# Designing an antibody against Eubacteriales profilin

The target is profilin from Eubacteriales.

Target sequence: MDMEKIMAYVEKIAENLEGLVCAIGCDSMPSDGAIYVDGEQKVNYISTREALRILDGFGNNSASVMIGKSDYILIYDASRKLVIDGEAYLPSGYLVMKSCNGLQAIDDEDIADVIAALKSRMTMLALGKYRIQAYQLG

Starting antibody Fv, numbered sequentially along each chain: VH: QVQLVESGGGLVQPGRSLRLSCAASGFTINNRRFHWVRQVPGKGLEWVSGIHTNINVAVYADFVKGRFTIARDNAKNSLFLQMNSLRAEDTALYYCAKNGDYDSPNRRAIAVWGQGTTVTVSS VL: AIQMTQSPSSLSASVGDRVTITCRTSQTEDAALNWYQQKPGKAPKLLIYDASNLQSGVPSRFSGSGYGTDFTLTISSLQPEDFATYFCQQILFVLSAFGQGTKVEIK

Here is the predicted structure of the unmutated complex.
């Protein structure tokens, strides 16, 4: 594998903060919402409206996978997927929503379950001088 | 020719159920966004529900939450609107509608409409 | 929920007149604003997408402008075939709402 190509890709990921960050409180405190793992891998609780705005930005590249309980959907932009030695990783910029006959609010119990599901597949990638936390797909 | 054709409308009594269909032709429904929009004759357009066919995300107007379900059937290349607990105020012409494709500049607008199917809820 | 108010609800104008329809929305950041024309007995037709972009096949006498919460559809020289009802709409991914409509009648 060409190390220069990998390092250029890693540098682009490390520089990229084009993801929007937490427009919190568009409907005051969120009584419905989603979980967003931002470009700095912070876990944010955001409103449903902000989640839909982020999804709109994924465009033709939107993809999803079920996590934890069957009602949680991790949704991501497939163009941000990092593939290393045949394994796929999501370093940043993905959503978790609850969907059962339509979108439902993620509540306090859901948050704990989602965090546990995310942590169970978190890994550290070491690429040259860079260390990147990433969610391992599939 | 890209086309949407609605069917399944009719006369039903309040409290009963009806299932509308939207058959797509000239394209596959995969990875696209669709809406149901209704209109009382002589009145304005009213958005009912929307769905993204790949990522299992559906949303509903408040006045239909818990009563209506939007769904897809890839094998039939069709969308459905299951309408339960119907009320007189649900009487309308129901349109199936599609956003522009993601590679199109109008991707954030409804670009394709069906002809509509009429639902009448009356005792 | 997105709330939208169109003004006026109806208007009468002569062929050749400049017609202006306005749309005000309660919350519009990051939602697309679109305009549609509907003639009696027909499905709506897209005129303007993303506030100001003319849909293919729509005459150049139609234009859209605005940002934030206030948007305008303009017909620069009204023609007999423009007798219709016009709707603004906002859409955010798969969530949407329509204005109440503006009926344009020819004197």
């Amino acid at each position: 594998m060409d190390m220069e190509k990998i390092m250029a890709y890693v540098e682009k990921i490390a520089e990229n903060l084009e993801g929007l960050v937490c427009a919190i409180g568009c409907d005051s405190m969120p009584s419905d919402g989603a979980i967003y793992v931002d470009g700095e891998q912070k876990v944010n609780y955001i409103s449903t409206r902000e989640a839909l705005r982020i999804l709109d930005g994924f465009g033709n590249n939107s993809a999803s996978v079920m996590i934890g309980k069957s009602d949680y959907i991790l949704i991501y932009d497939a163009s941000r997927k990092l593939v290393i030695d045949g394994e796929a990783y999501l370093p940043s910029g993905y959503l978790v929503m609850k969907s059962c006959n339509g979108l439902q609010a993620i509540d306090d119990e859901d948050i704990a379950d989602v965090i546990a599901a995310l942590k169970s597949r978190m890994t550290m990638l070491a690429l040259g001088k860079y260390r990147i936390q990433a969610y391992q797909l599939g | 020719q890209v086309q949407l054709v609605e069917s399944g409308g009719g006369l039903v009594q309040p409290g009963r159920s009806l299932r509308l269909s939207c058959a797509a032709s000239g394209f596959t429904i995969n990875n696209r966004r669709f809406h149901w929009v209704r209109q009382v004759p002589g009145k304005g357009l009213e958005w009912v529900s929307g769905i993204h066919t790949n990522i299992n995300v559906a949303v509903y107007a408040d006045f239909v939450k818990g009563r209506f379900t939007i769904a897809r059937d890839n094998a039939k290349n069709s969308l459905f609107l299951q309408m339960n607990s119907l009320r007189a105020e649900d009487t309308a012409l129901y349109y199936c509608a599609k956003n522009g494709d993601y590679d199109s500049p109008n991707r954030r607008a409804i670009a394709v409409w069906g002809q509509g199917t009429t639902v009448t809820v009356s005792s | 929920a997105i709330q939208m108010t169109q003004s006026p609800s109806s208007l009468s104008a002569s062929v050749g007149d400049r017609v202006t329809i306005t749309c005000r929305t309660s919350q519009t950041e990051d939602a697309a604003l679109n305009w549609y024309q509907q003639k009696p007995g027909k499905a709506p037709k897209l005129l303007i997408y993303d506030a100001s972009n003319l849909q293919s096949g729509v005459p150049s006498r139609f234009s859209g402008s605005g940002y934030g919460t206030d948007f305008t559809l303009t017909i620069s020289s009204l023609q007999p075939e423009d007798f219709a009802t016009y709707f603004c709409q906002q859409i955010l991914f798969v969530l949407s709402a329509f204005g109440q409509g503006t009926k344009v009648e020819i004197k």

Nothing here is measured in a lab: all structures and outcomes are computed predictions.

## The helix face and the Leu103 loop

VL Phe93, in CDR-L3, lies against Leu52, Leu55 and Asp56 on a target helix. Would VL F93I leave predicted binding unaffected?

Prediction: No, binding drops. Isoleucine reaches the same target residues, but the salt bridge from VH Arg33 to target Asp56 disappears. The broad ring probably fills this surface better and helps hold the neighboring charges together. Phe93 stays.

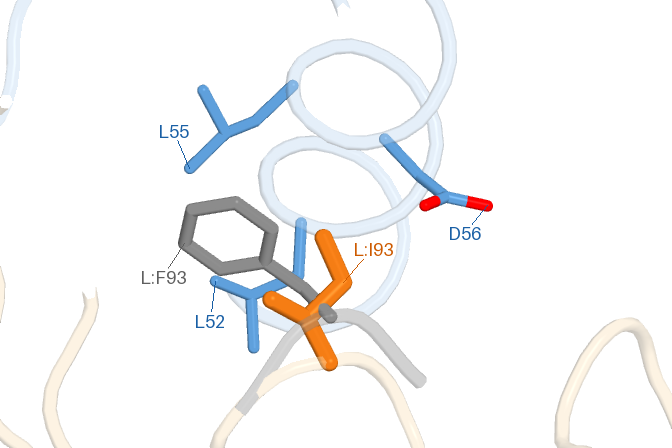
VL F93I beside target Leu52, Leu55 and Asp56, with the old side chain in gray, the new one in orange and target residues in blue. Here and below, any dashes link polar atoms that lie close in one sampled model; only those that persist from model to model count as bonds in the text.

VH Val57, in CDR-H2, rests on Leu103 in a target loop. Is VH V57Y expected to bind at least as well as the best design so far, still the starting one?

Prediction: No, it falls far short. The variant cannot be placed reliably on the target, so its contacts are unknown. Tyrosine may simply be too large for a site that accommodates valine.

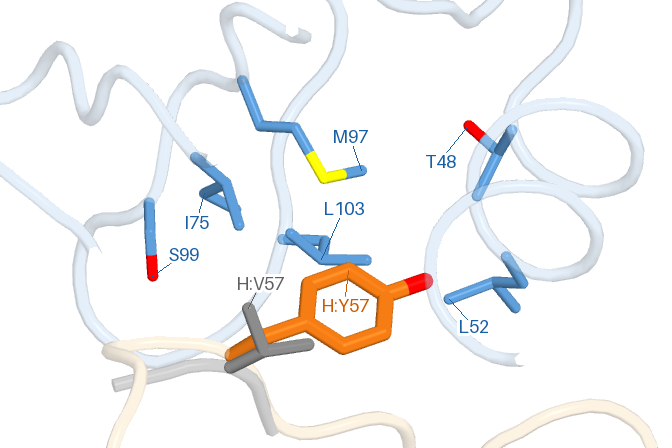
VH V57Y overlaid on the earlier design's pose, near target Leu52, Ile75, Met97 and Leu103.

## Around target Arg49

VL Glu29, in CDR-L1, has no consistent contact with the target. Is VL E29D a stronger or weaker predicted binder than the best design so far?

Prediction: Stronger. Asp29 forms a salt bridge with target Arg49, and VL Ile2 also settles against that arginine. The charge is unchanged, so the gain probably comes from geometry, with the shorter side chain holding its carboxylate in a better place. E29D is carried forward.

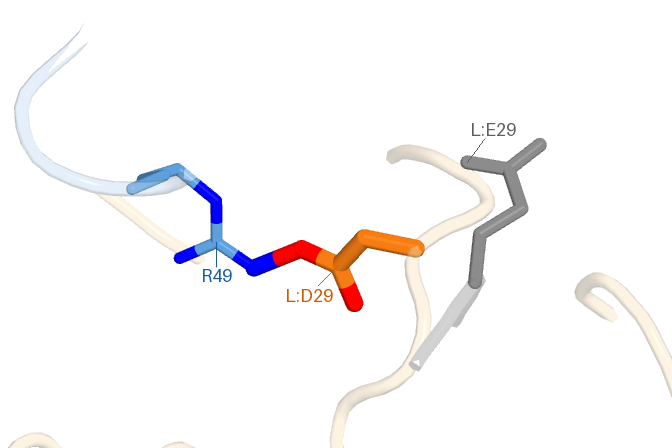
VL E29D beside target Arg49.

VL Gln27 now only grazes target Arg49, while VL Asp29 pairs with it. Would VL Q27D together with VL D29E leave predicted binding unaffected?

Prediction: Yes, essentially unaffected. Asp27 takes over the salt bridge, Glu29 again has no lasting contact, and VL Ile2 leaves the arginine. An aspartate at either position appears able to serve Arg49. The design keeps Gln27 and Asp29.

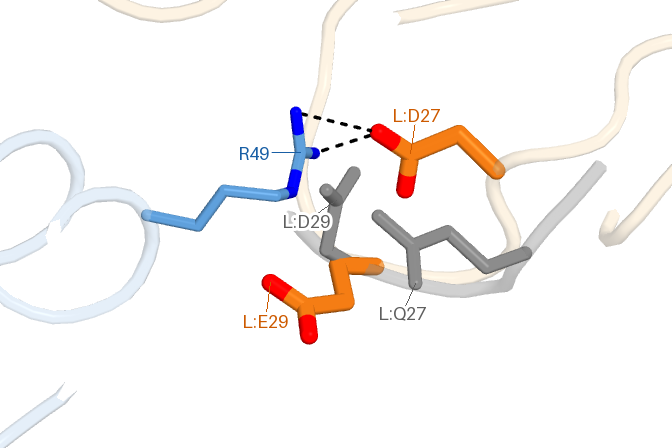
VL Q27D and VL D29E beside target Arg49.

## Nonpolar contacts on the helix, strands and loop

VH Val59 leans on target Leu103, and VL Asp29 supplies the salt bridge to target Arg49. Does combining VH V59W with VL D29T at least match the predicted binding of the best design so far?

Prediction: No, it falls far short. No dependable arrangement of the complex emerges. Tryptophan could crowd Leu103, and threonine cannot form a salt bridge, but the effects cannot be separated. Neither mutation is kept.

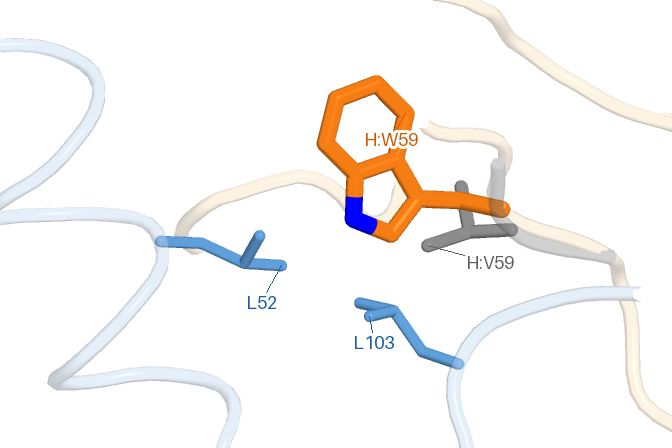
VH V59W overlaid on the earlier design's pose, near target Leu52 and Leu103.

VL Phe93 covers target Leu52, Leu55 and Asp56. Is VL F93R a stronger or weaker predicted binder than the best design so far?

Prediction: Much weaker. The position of the antibody on the target becomes uncertain. Although Asp56 offers an opposite charge, arginine would have to sit against leucines on a helix that already carries Arg49 and Arg53. Together with F93I, this suggests a preference for a large, flat, nonpolar side chain, and Phe93 remains.

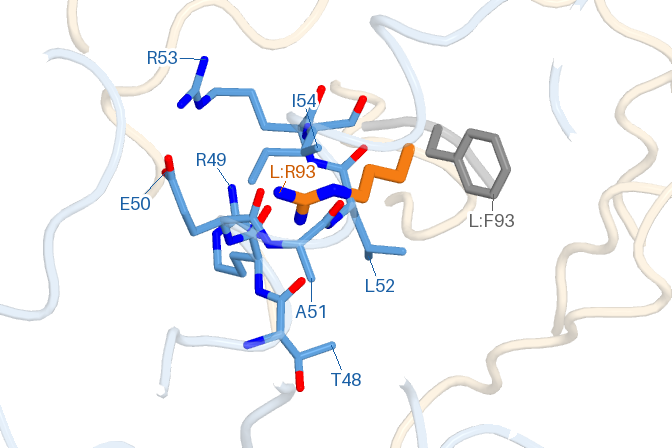
VL F93R overlaid on the earlier design's pose, beside the target stretch from Thr48 to Ile54.

VH Ile55 nestles between target Leu55 on the helix and Ser62, Ala63, Ser64 and Ile75 in the strands. VH Arg108, in CDR-H3, just brushes target Asp56. Would VH I55Y with VH R108N leave predicted binding unaffected?

Prediction: No, binding drops. Tyr55 hydrogen-bonds to Ser62 and still meets Ser64 and Ile75, but no longer Leu55 or Ala63. VH Tyr60 also loses touch with target Gly102, while Asn108 remains marginal to Asp56. A poorer fit at position 55 or the loss of positive charge near Asp56 could be responsible. Both mutations are dropped.

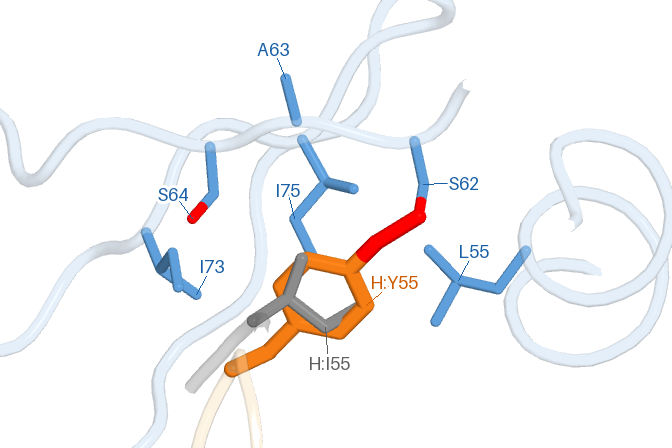
VH I55Y among target Leu55, Ser62, Ala63, Ser64, Ile73 and Ile75.

VH Val57 contacts target Leu103, and VL Asp29 pairs with target Arg49. Is VH V57F with VL D29E expected to do at least as well as the best design so far?

Prediction: No, it falls far short. Phe57 spreads over target Leu52, Leu55, Ile75, Met97 and Leu103, but VH Ile55 loses target Leu55, and the contacts of VL positions 29 and 2 with Arg49 vanish. Undoing E29D presumably costs something, though the failure of V57Y alone suggests that a ring at VH 57 is also unwelcome. Touching more of the target need not mean fitting it better, and neither mutation is kept.

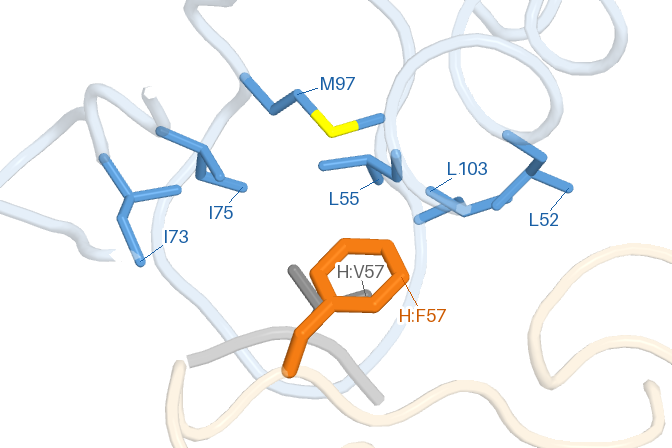
VH V57F among target Leu52, Leu55, Ile73, Ile75, Met97 and Leu103.

## The Asn60 loop and the neighboring helix

VH Asn31, in CDR-H1, hydrogen-bonds to the backbone of target Asn60. Is VH N31S a stronger or weaker predicted binder than the best design so far?

Prediction: Weaker. Ser31 makes only glancing contact with Asn60. Serine can form hydrogen bonds too, but is probably too short to make this one. Asn31 stays.

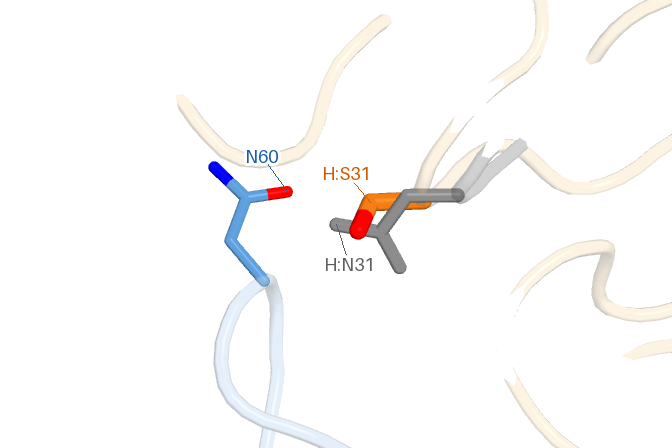
VH N31S beside target Asn60.

VL Leu92, in CDR-L3, sits against target Arg49, Leu52 and Arg53. Would VL L92A leave predicted binding unaffected?

Prediction: No, binding drops. Alanine retains just a faint contact with Leu52. Arginines have long hydrocarbon stems, and leucine probably covers these along with Leu52 in a way that a methyl group cannot. Leu92 is retained.

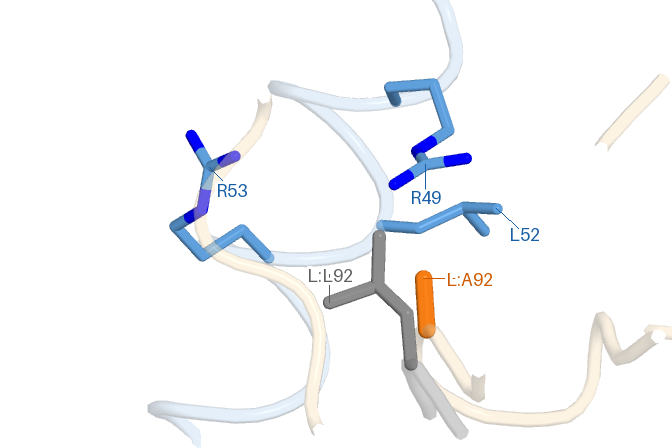
VL L92A beside target Arg49, Leu52 and Arg53.

VH Tyr102, in CDR-H3, lies over Gly59 and Asn60 in a target loop. Is VH Y102F expected to bind at least as well as the best design so far?

Prediction: Yes, and it surpasses it. Phenylalanine covers the same residues, so the contacts alone do not explain the gain. Possibly the tyrosine hydroxyl gives up water without finding a partner. Y102F joins VL E29D in the design.

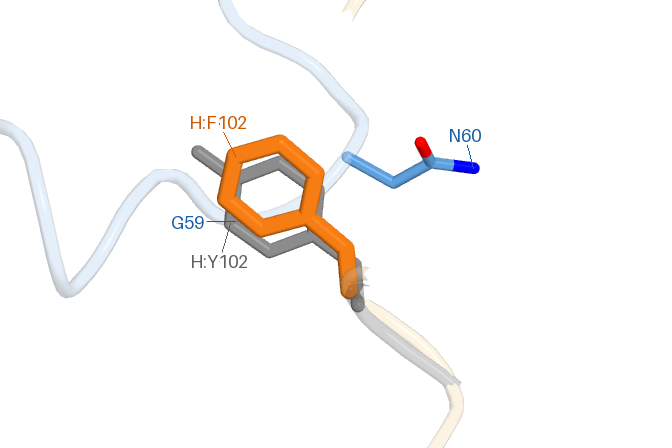
VH Y102F beside target Gly59 and Asn60.

## CDR-H1 and CDR-H2

VH Ala58 forms a main-chain hydrogen bond with the backbone of target Leu103. Is VH A58P a stronger or weaker predicted binder than the best design so far?

Prediction: Weaker. The backbone bond survives, proline touches target Gly102, and the salt bridge from VL Asp29 to target Arg49, which comes and goes between models, reappears. However, VH Asn54 loses its hydrogen bond to the target Ser62 backbone, and VH Thr69 loses one to target Asn101. The rigid proline may shift CDR-H2 and its surroundings. This variant is set aside.

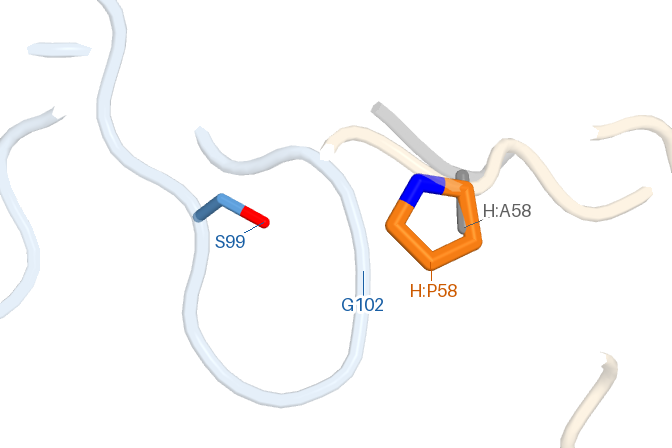
VH A58P near target Ser99 and Gly102.

With VH Phe102 in place, VH Asn31 hydrogen-bonds to both the backbone and the side chain of target Asn60. Would VH N31S leave predicted binding unaffected in this setting?

Prediction: No, binding drops again. Serine scarcely reaches Asn60, and VH Ile55 slips away from target Leu55. Short reach is again the likely cause, and Asn31 stays.

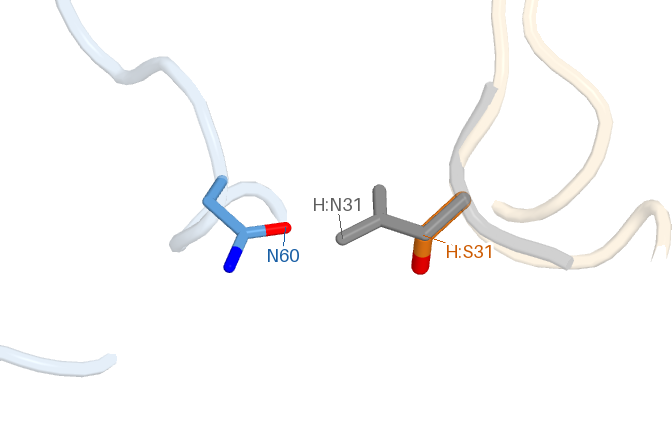
VH N31S beside target Asn60.

VH Phe34, in CDR-H1, has no regular contact with the target, while VH Ala58 bonds to the target Leu103 backbone. Does VH F34L with VH A58P at least match the predicted binding of the best design so far?

Prediction: No, it falls short. Leu34 also stays clear of the target. As with A58P alone, the backbone bond holds and the VL Asp29 salt bridge returns, but the hydrogen bonds from VH Asn54 and VH Thr69 are lost. The proline probably accounts for this pattern, and the pair is discarded.

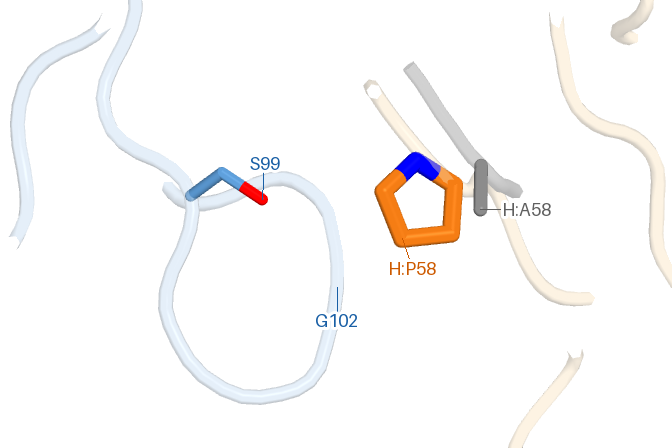
VH A58P near target Ser99 and Gly102.

VH His52, in CDR-H2, is only just in contact with target Ser62, and VH Ala58 has its backbone bond to target Leu103. Is VH H52D with VH A58P a stronger or weaker predicted binder than the best design so far?

Prediction: Stronger. Asp52 only skims target Gly59 and Ser62, and Pro58 keeps the backbone bond, but their neighbors rearrange. VH Asn54 trades its hydrogen bond to the Ser62 backbone for one to target Asn60, and VH Val57 gains target Ile73 and Ser99. Meanwhile VH Asn31 loses its bond to the Asn60 backbone, and VH Ile55 leaves target Leu55.

Since A58P alone lowers predicted binding, Asp52 makes the difference when proline is present, perhaps by letting the loop settle differently. H52D is not tried alone, so whether the proline helps is unknown. Both mutations are carried forward.

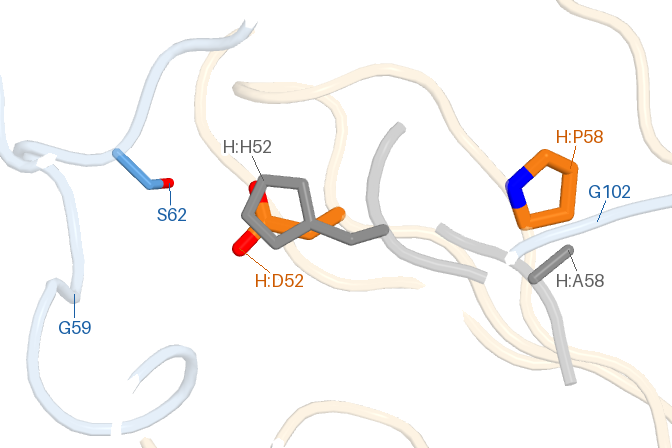
VH H52D and VH A58P near target Gly59, Ser62 and Gly102.

VH Asn54 now hydrogen-bonds to target Asn60 and rests against target Ser62. Would VH N54H leave predicted binding unaffected?

Prediction: No, binding drops. Histidine keeps a hydrogen bond to Asn60 and adds bonds to the backbones of Asn60 and Ser62. Across the interface, though, VL Asp30 loses its salt bridge with target Arg53, and VL Phe93 parts from target Asp56. The larger ring may tilt the antibody away from the helix. Asn54 stays.

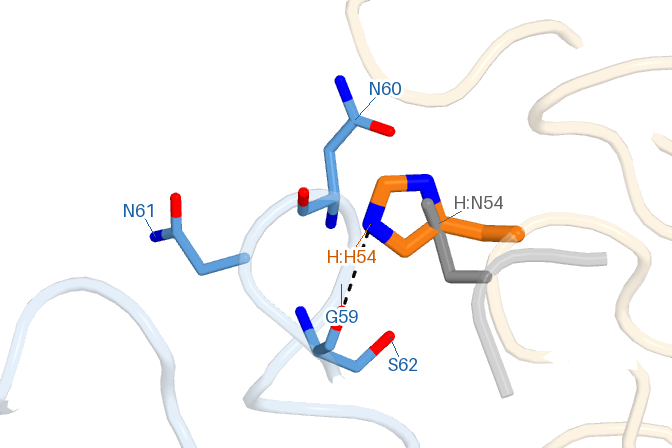
VH N54H beside target Gly59, Asn60, Asn61 and Ser62.

## The whole interface

The best design overall carries VL E29D and VH H52D, A58P and Y102F. Its predicted binding is far stronger than that of the starting design, and its interface is modelled with confidence.

Final design: VH: QVQLVESGGGLVQPGRSLRLSCAASGFTINNRRFHWVRQVPGKGLEWVSGIDTNINVPVYADFVKGRFTIARDNAKNSLFLQMNSLRAEDTALYYCAKNGDFDSPNRRAIAVWGQGTTVTVSS VL: AIQMTQSPSSLSASVGDRVTITCRTSQTDDAALNWYQQKPGKAPKLLIYDASNLQSGVPSRFSGSGYGTDFTLTISSLQPEDFATYFCQQILFVLSAFGQGTKVEIK

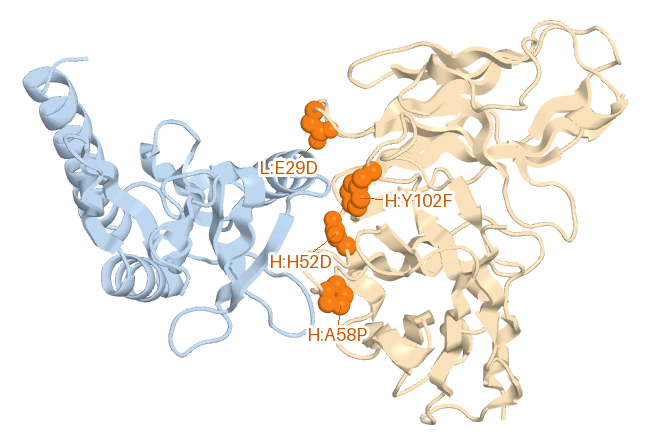
The final complex, with the target in pale blue, the antibody in pale orange and side chains that differ from the start as orange spheres.

## What the predictions favor

On the target helix, the predictions favor nonpolar cover bordered by complementary charges. VL Leu92, Phe93 and Leu95 gather around Leu52, with a full-length leucine preferred at 92 and an aromatic ring at 93. Target Arg49 is best met by an aspartate at VL 29 or 27. In the final model, VL Asp30 also pairs with target Arg53, and VH Arg33 and Arg108 with target Asp56.

Along the target strands and the Leu103 loop, they favor compact aliphatic side chains at VH 55, 57 and 59, although the evidence at 55 and 59 comes only from paired mutations. VH 58 anchors the backbone of Leu103, and proline there is favored only alongside VH Asp52. At the target's Gly59 and Asn60, they favor phenylalanine at VH 102 and asparagine at VH 54. Asparagine also does better than serine at VH 31, though that comparison precedes the rearrangement of CDR-H2.

The predictions argue against bulky rings at VH 57, arginine or isoleucine at VL 93, alanine at VL 92, and extra contacts in one spot that come at the expense of the fit elsewhere.